# Side-chain replacements in a minibinder against an N-alpha-acetyltransferase

The target is an N-alpha-acetyltransferase from Thermoprotei, possibly one domain of the full protein. Its binding site is an aromatic-rich helix with neighboring loops and strands, and the binder is an 88-residue miniprotein.

Target sequence: MTPQFIIRKAERDDIPKVISINLKCLPENYPEFFFYYHLDNWGDAFFVAEVDGDVVGYIMNRVERGIGFLRKSLVKKGHVVSIAVLEEHRRKGIGEALMKSGMEAMKNVYDAKEVYLEVRVSNTPAIRLYEKLGFKIVKVLEGYYSDGENAYLMAREL

Starting binder: MPEIDYDQMEEVLAALQAMLEQGETLTQNLKSFFRQFLEDVAEALADTESAEEVRDLVAELRELISEGDDPDEEAVRLVDQLLDILEQ

The predicted pose of the binder on its target:
């Protein structure tokens, strides 16, 4: 069995490539400190995808304490903060694998009981992936993105 | 108890100050991050002599970050006061 990609925990030396992927793939760009902060505080839930030794995707997560979107009580909530896969490596299951690894870690390492994310209401492919992974839309965030587009807040139990 | 240390607190606060001084528009995700980070700062300093002052500064900063897209001179001033407390 020869895997076409490998999912592994991110390391500090990966961060420049993670930033490069963020800039290429997503309109929501973050300053350098943001990536290092997440690695330092939730590094066991920060993963990269490799193809032939090259980093081609990442998922950056954190765990927050607050009222759950599903449980309606004080819980630890996983937050999928940023996920991207280079365009030439999409539709190979990498995004799904990154999500599964992140959710497993948020549950098992950080004791999160729910996970949530924001997604553009126009991003039908991402919404379909998240629904496949068990997320459901729990509310609409009006004008959430800089261009005024609404977000769906999607959540699932862990 | 939050596990962030003083060096991390100073680094993140300095980044926030620089973004505010440059007039950068904060995305909602960055606003949410900074609001939680500021709460973590208040918790980390809860057992210090500055606890009440930090809590008040954090509460005011969290409100200012939520309200505006534009740089706010008051927000810059409050971040500077937090940095001064950490650098004592």
């Amino acid at each position: 069995m020869t895997p076409q990609f490998i999912i592994r925990k991110a390391e500090r030396d990966d961060i420049p490539k993670v930033i490069s992927i963020n800039l290429k793939c997503l309109p929501e760009n973050y300053p350098e400190f943001f990536f290092y902060y997440h690695l330092d505080n939730w590094g066991d839930a920060f993963f990269v995808a490799e193809v032939d030794g090259d980093v081609v995707g990442y998922i950056m997560n954190r765990v927050e304490r607050g009222i759950g979107f599903l449980r309606k009580s004080l819980v630890k909530k996983g937050h999928v903060v940023s996920i991207a896969v280079l365009e030439e490596h999409r539709r190979k299951g990498i995004g799904e694998a990154l999500m599964k690894s992140g959710m497993e870690a948020m549950k098992n390492v950080y004791d999160a009981k729910e996970v949530y994310l924001e997604v553009r209401v126009s991003n039908t492919p991402a919404i379909r992936l998240y629904e496949k992974l068990g997320f459901k839309i729990v509310k609409v965030l009006e004008g959430y993105y800089s261009d005024g587009e609404n977000a769906y807040l999607m959540a699932r139990e862990l | 108890m939050p596990e962030i240390d003083y060096d991390q607190m100073e680094e993140v606060l300095a980044a926030l100050q620089a973004m505010l001084e440059q007039g950068e528009t904060l995305t909602q995700n960055l606003k949410s991050f900074f609001r939680q980070f500021l709460e973590d700062v208040a918790e980390a300093l809860a057992d210090t002599e500055s606890a009440e002052e930090v809590r008040d500064l954090v509460a005011e900063l969290r409100e200012l970050i939520s309200e505006g897209d534009d740089p706010d001179e008051e927000a810059v001033r409050l971040v500077d006061q937090l940095l001064d407390i950490l650098e004592q």

At the start, the binder's first two helices lie against target Phe33, Phe34, Tyr37 and His38, with further contacts to target Tyr30, Pro31, Arg62 and Tyr144. All structures and outcomes here come from computational prediction, and none has been checked by experiment. Each step makes replacements in the best design so far and is compared with it.

## Step 1: V12Y + Q28F

Binder Val12, in the first helix, rests on target Phe33 and Tyr37, while Gln28, in the second, meets target Tyr144. With both made aromatic, predicted binding is weaker. The rings keep the same partners, but binder Gln8 loses target Tyr37, binder Phe33 loses target His38, and binder Asn29 loses its hydrogen bond to target Arg62. The added bulk may unsettle neighboring contacts.

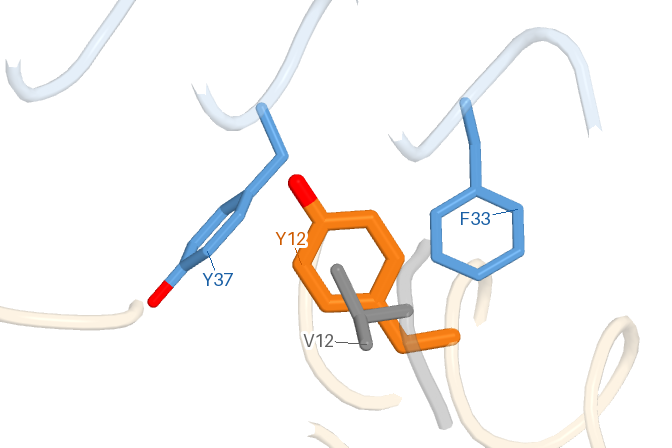
V12Y beside target Phe33 and Tyr37, with the old side chain gray, the new one orange and target residues blue. Only one of the repeated predictions is pictured each time, with dashes for its possible hydrogen bonds; the description keeps to bonds found in a majority of the models.

## Step 2: F33W + F34V

In the second helix, binder Phe33 sits among target Phe33, Phe34, Tyr37, His38 and Arg62, and binder Phe34 touches target Phe33. Predicted affinity decreases. Trp33 misses target His38 and Val34 has no stable partner, although binder Met19 picks up target Phe33. Either replacement could be responsible.

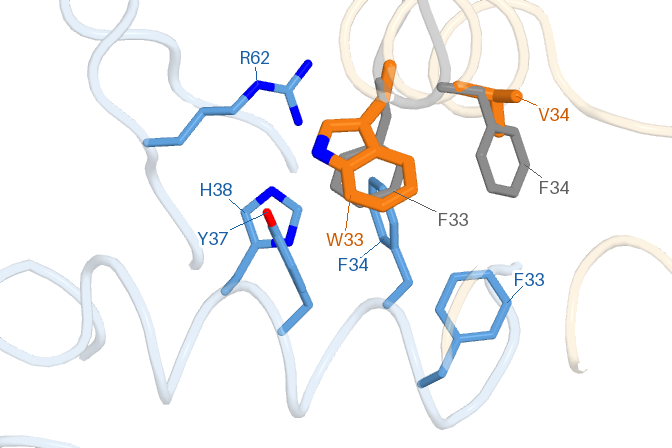
F33W + F34V with target Phe33, Phe34, Tyr37, His38 and Arg62.

## Step 3: V12D + A15I

Binder Val12 and Ala15 both cover target Phe33, with Val12 also reaching target Tyr37. This variant is predicted to bind far more weakly. The model cannot place it reliably, so its contacts are unknown. Burying a carboxylate against aromatic rings is plausibly costly, and isoleucine may add crowding.

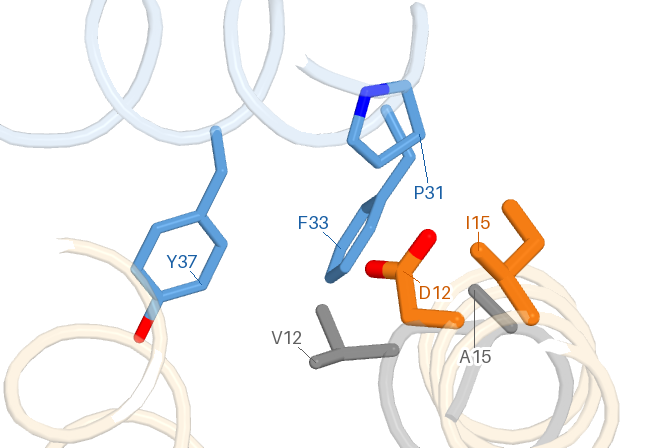
V12D + A15I near target Pro31, Phe33 and Tyr37.

## Step 4: V12A + S32A

Binder Val12 spans target Phe33 and Tyr37, whereas Ser32, in the second helix, has no persistent partner. The double alanine variant scores below the best design so far. Ala12 keeps only target Phe33, and Ala32 remains unengaged. Reduced nonpolar coverage is a likely cause, though not an isolated one.

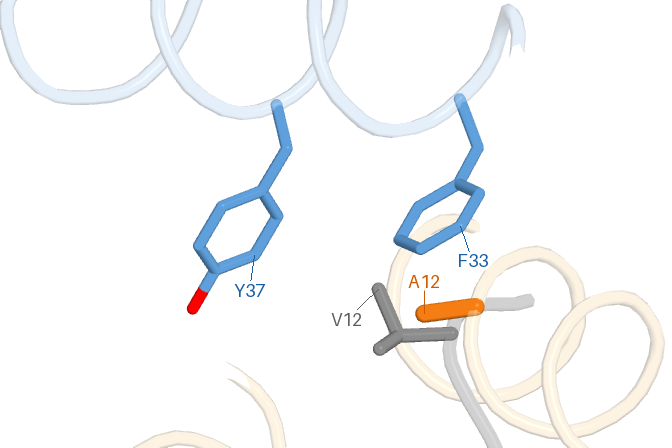
V12A beside target Phe33 and Tyr37.

## Step 5: A15V

Binder Ala15 lies against target Phe33. With valine there, predicted binding is weaker. Val15 touches the same ring, but binder Phe33 loses target His38. The branched side chain may disturb a close fit, and it is also less suited to a helix.

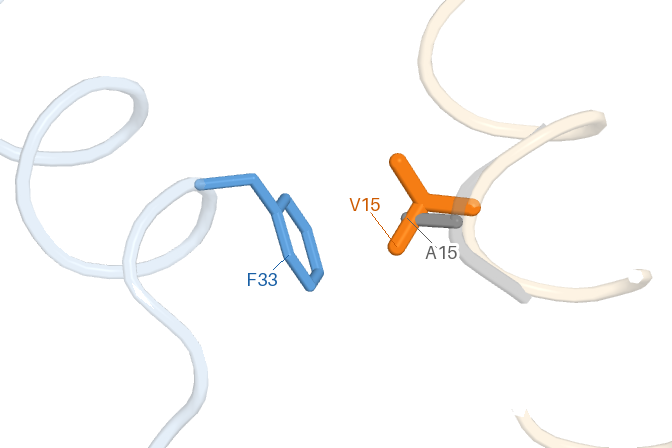
A15V next to target Phe33.

## Step 6: F33W

This replacement enlarges only binder Phe33, which contacts the target's aromatic helix and Arg62. Predicted affinity decreases. Trp33 again keeps the old partners except target His38, suggesting that the larger ring fits poorly. Tryptophan is therefore unfavorable even without F34V.

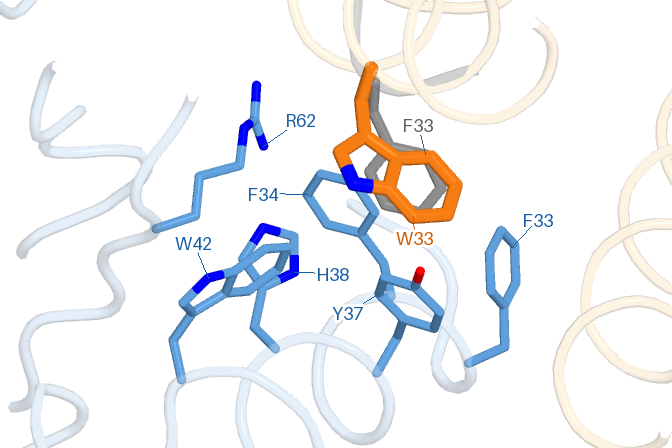
F33W among target Phe33, Phe34, Tyr37, His38, Trp42 and Arg62.

## Step 7: Q8R + D40P

Binder Gln8, in the first helix, leans on target Tyr37, which binder Asp40, in the second, only grazes. Together the replacements make predicted binding much weaker. Arg8 keeps target Tyr37 and forms a salt bridge with target Asp40, but Pro40 has no lasting contact and binder Val12 loses target Phe33. Proline lacks a backbone NH and may distort the helix, outweighing any benefit from the charge pair.

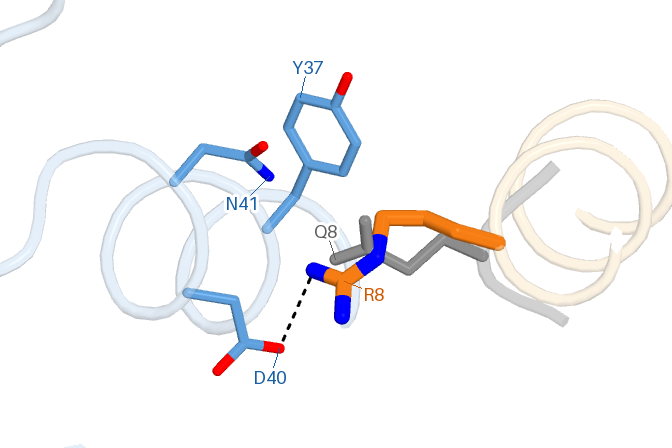
Q8R with target Tyr37, Asp40 and Asn41.

## Step 8: Q8H + Q28F

Binder Gln8 contacts target Tyr37, and binder Gln28 contacts target Tyr144. The variant scores far below the best design so far. Both new rings retain those partners, so the contacts do not explain the drop. Q28F also appears in step 1, but never alone.

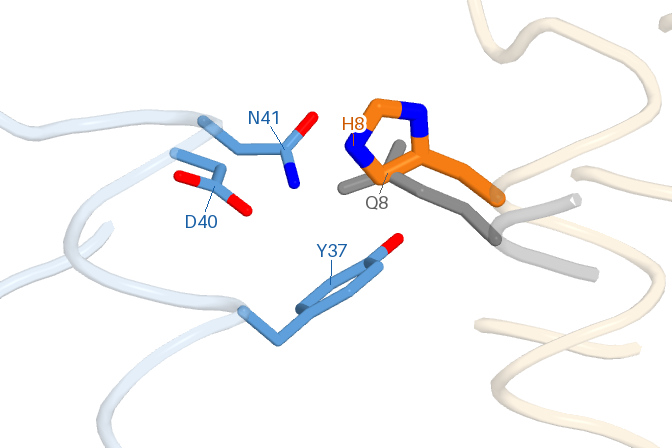
Q8H with target Tyr37, Asp40 and Asn41.

## Step 9: F33L

Leucine replaces binder Phe33, the ring between the target's aromatic helix and Arg62. Predicted affinity is essentially unchanged, and the starting design stays. The binder shifts, placing Leu33 against target Tyr30, Phe34, His38 and Val81. Binder Gln8 gains hydrogen bonds to target Asp40 and Asn41, while binder Asn29 loses those to target Tyr30 and Arg62. Gains and losses appear to cancel.

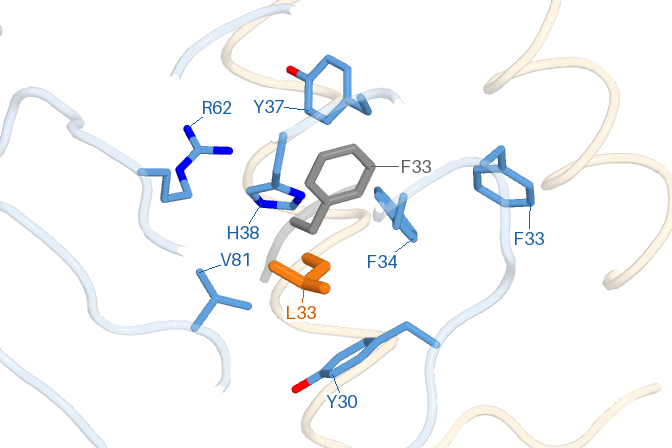
F33L with target Tyr30, Phe33, Phe34, Tyr37, His38, Arg62 and Val81.

## Step 10: F33W + F37K

Binder Phe33 and Phe37, a helical turn apart, share target Tyr37, and Phe33 also reaches the surrounding aromatics and Arg62. The pair is predicted to bind far more weakly. Trp33 loses target His38 and Arg62, Lys37 only brushes target Tyr37, and binder Gln8 and Val12 lose their aromatic partners. The drop exceeds that of F33W alone, suggesting that the ring at position 37 helps hold this cluster together.

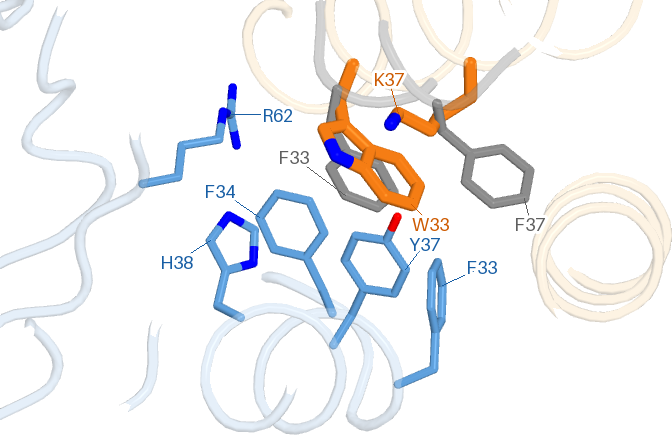
F33W + F37K with target Phe33, Phe34, Tyr37, His38 and Arg62.

## Step 11: F34L

Binder Phe34 touches target Phe33. With leucine, predicted binding stays about level, and the replacement is not kept. Leu34 has no consistent partner, and binder Phe33 also loses target Phe33. These contacts apparently contribute little in this pose.

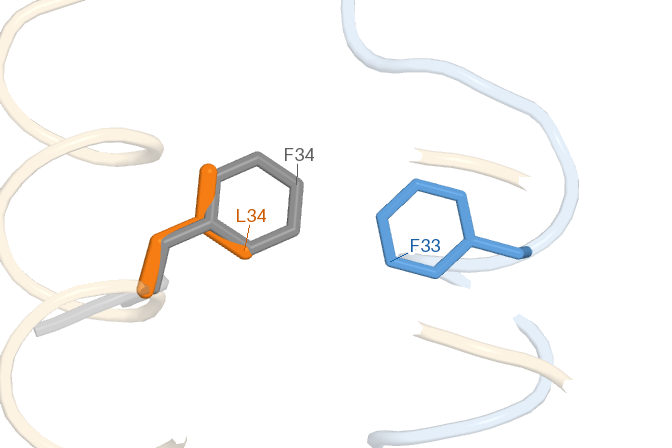
F34L near target Phe33.

## Step 12: F33M

Methionine replaces binder Phe33 and its ring contacts with target Phe33, Phe34, Tyr37, His38 and Arg62. Predicted binding is stronger, making this the best design so far.

The binder shifts, and Met33 settles against target Tyr30, Phe34, His38 and Val81. Binder Gln8 hydrogen-bonds to target Asp40 and Asn41, and binder Val12 trades target Tyr37 for Phe34. Binder Met19 loses target Pro31, and binder Asn29 loses its hydrogen bond to target Tyr30. Leucine reaches the same pocket without a gain, so methionine's flexible, unbranched chain may fit it more comfortably.

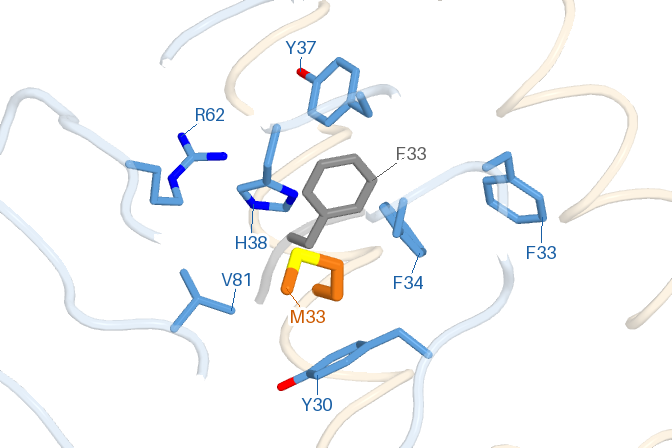
F33M with target Tyr30, Phe33, Phe34, Tyr37, His38, Arg62 and Val81.

## Step 13: M1Q + M33Q

Binder Met1, in the N-terminal loop, skims target Val63 and Lys76, while Met33 occupies its new pocket. Predicted affinity hardly moves, so both methionines stay. Gln1 only grazes target Lys76. Gln33 retains target Tyr30, Phe34 and Val81 and hydrogen-bonds to target His38, which may offset the cost of burying its amide.

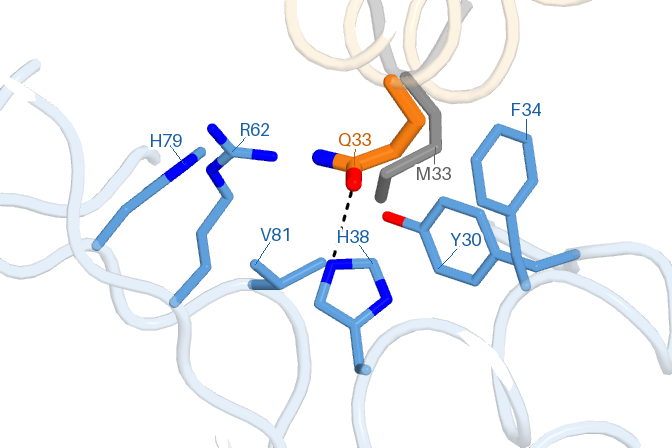
M33Q with target Tyr30, Phe34, His38, Arg62, His79 and Val81.

## Step 14: Q28D + Q36Y

Binder Gln28 now touches target Tyr144 and makes a backbone hydrogen bond with target Ser146. Binder Gln36, further along the second helix, lies on target Arg62 and Glu64. The variant is predicted to bind more weakly. Tyr36 adds target His79, but Asp28 keeps only a faint contact with target Ser146, and binder Met33 loses target His38. Lost loop contacts or crowding by tyrosine could be the cause.

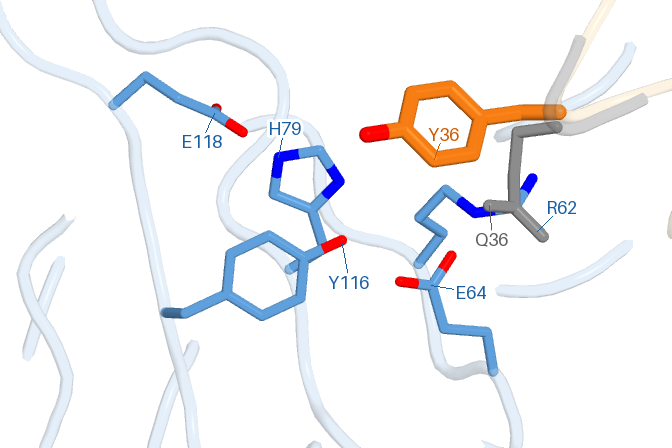
Q36Y with target Arg62, Glu64, His79, Tyr116 and Glu118.

## Step 15: M1L + Q36L

Binder Met1 lightly contacts target Val63 and Lys76, and binder Gln36 rests on target Arg62 and Glu64. Predicted affinity increases, and both leucines are carried forward.

Leu1 packs against target Val63 and Arg65, while Leu36 keeps target Arg62. Binder Gln28 moves from target Tyr144 to Tyr145 and Ser146, and binder Phe37 gains target Phe34. Leucine may suit these strands because it can cover valine and the hydrocarbon portion of arginine. The two replacements' contributions cannot be separated.

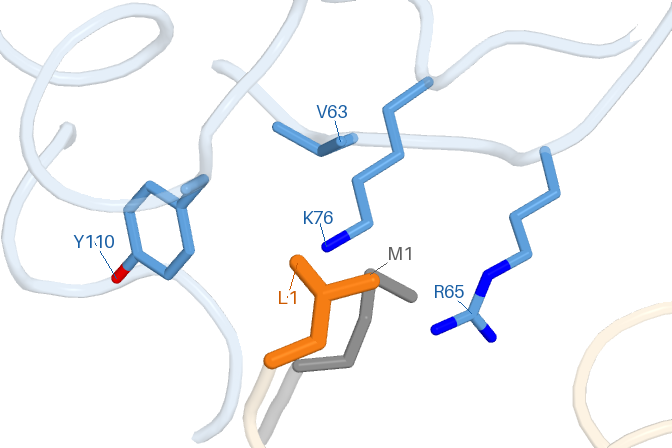
M1L with target Val63, Arg65, Lys76 and Tyr110.

## Step 16: E3K + N29P

Binder Glu3, in the N-terminal loop, sits at the fringe of target Asn41. Binder Asn29, in the second helix, contacts target Glu28 and Tyr30 and hydrogen-bonds to the backbone of target Asn29. The variant scores below the best design so far and is dropped. Lys3 remains marginal. Pro29 touches target Glu28 and Tyr144 but gives up Tyr30 and the hydrogen bond, while binder Gln28 loses target Tyr145 and Ser146. Proline probably fits this polar edge less well, although the charge reversal may contribute.

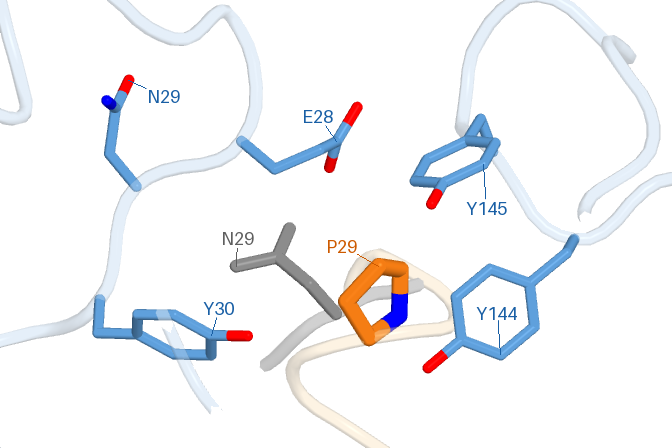
N29P with target Glu28, Asn29, Tyr30, Tyr144 and Tyr145.

## The final design

The best design overall carries M1L + F33M + Q36L. It is predicted to bind much more tightly than the starting design, with a confidently modelled interface.

Final binder: LPEIDYDQMEEVLAALQAMLEQGETLTQNLKSMFRLFLEDVAEALADTESAEEVRDLVAELRELISEGDDPDEEAVRLVDQLLDILEQ

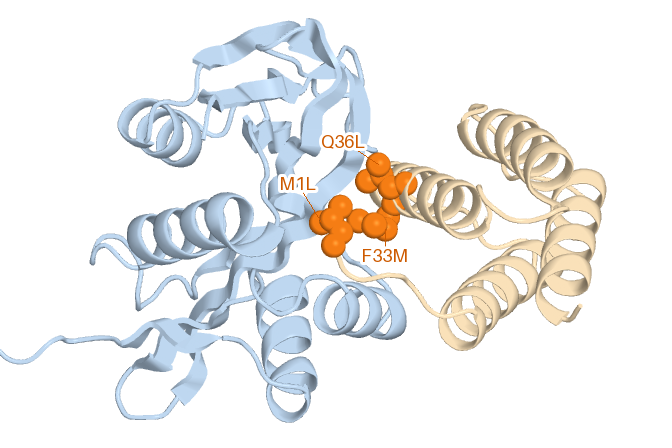
The whole final complex, with the target pale blue, the binder pale orange and side chains that differ from the start as orange spheres.

## What this target wants from a binder

The predictions favor a flexible, unbranched side chain at binder position 33, facing target Tyr30, Phe34, His38 and Val81. Methionine gives the only gain traced to a single replacement, and glutamine appears tolerated. Around it, they favor keeping binder Val12 and the small Ala15 against target Phe33, and the ring of binder Phe37 against target Phe34 and Tyr37. Binder Leu30 adds nonpolar contact with target Pro31 and Phe34, though it is never varied.

At the edges, the favored design pairs binder Leu1 and Leu36 with the target's strands and retains polar partners elsewhere. Binder Gln8 bonds to target Asp40 and Asn41, binder Gln28 and Asn29 engage the target's loops, and binder Asp40 forms a salt bridge with target Arg62.

The predictions argue directly against tryptophan at binder position 33 and valine at 15. With less certainty, because these come in pairs, they disfavor charge at 12 or 37, rings at 8, 12, 28 or 36, and proline at 29 or 40.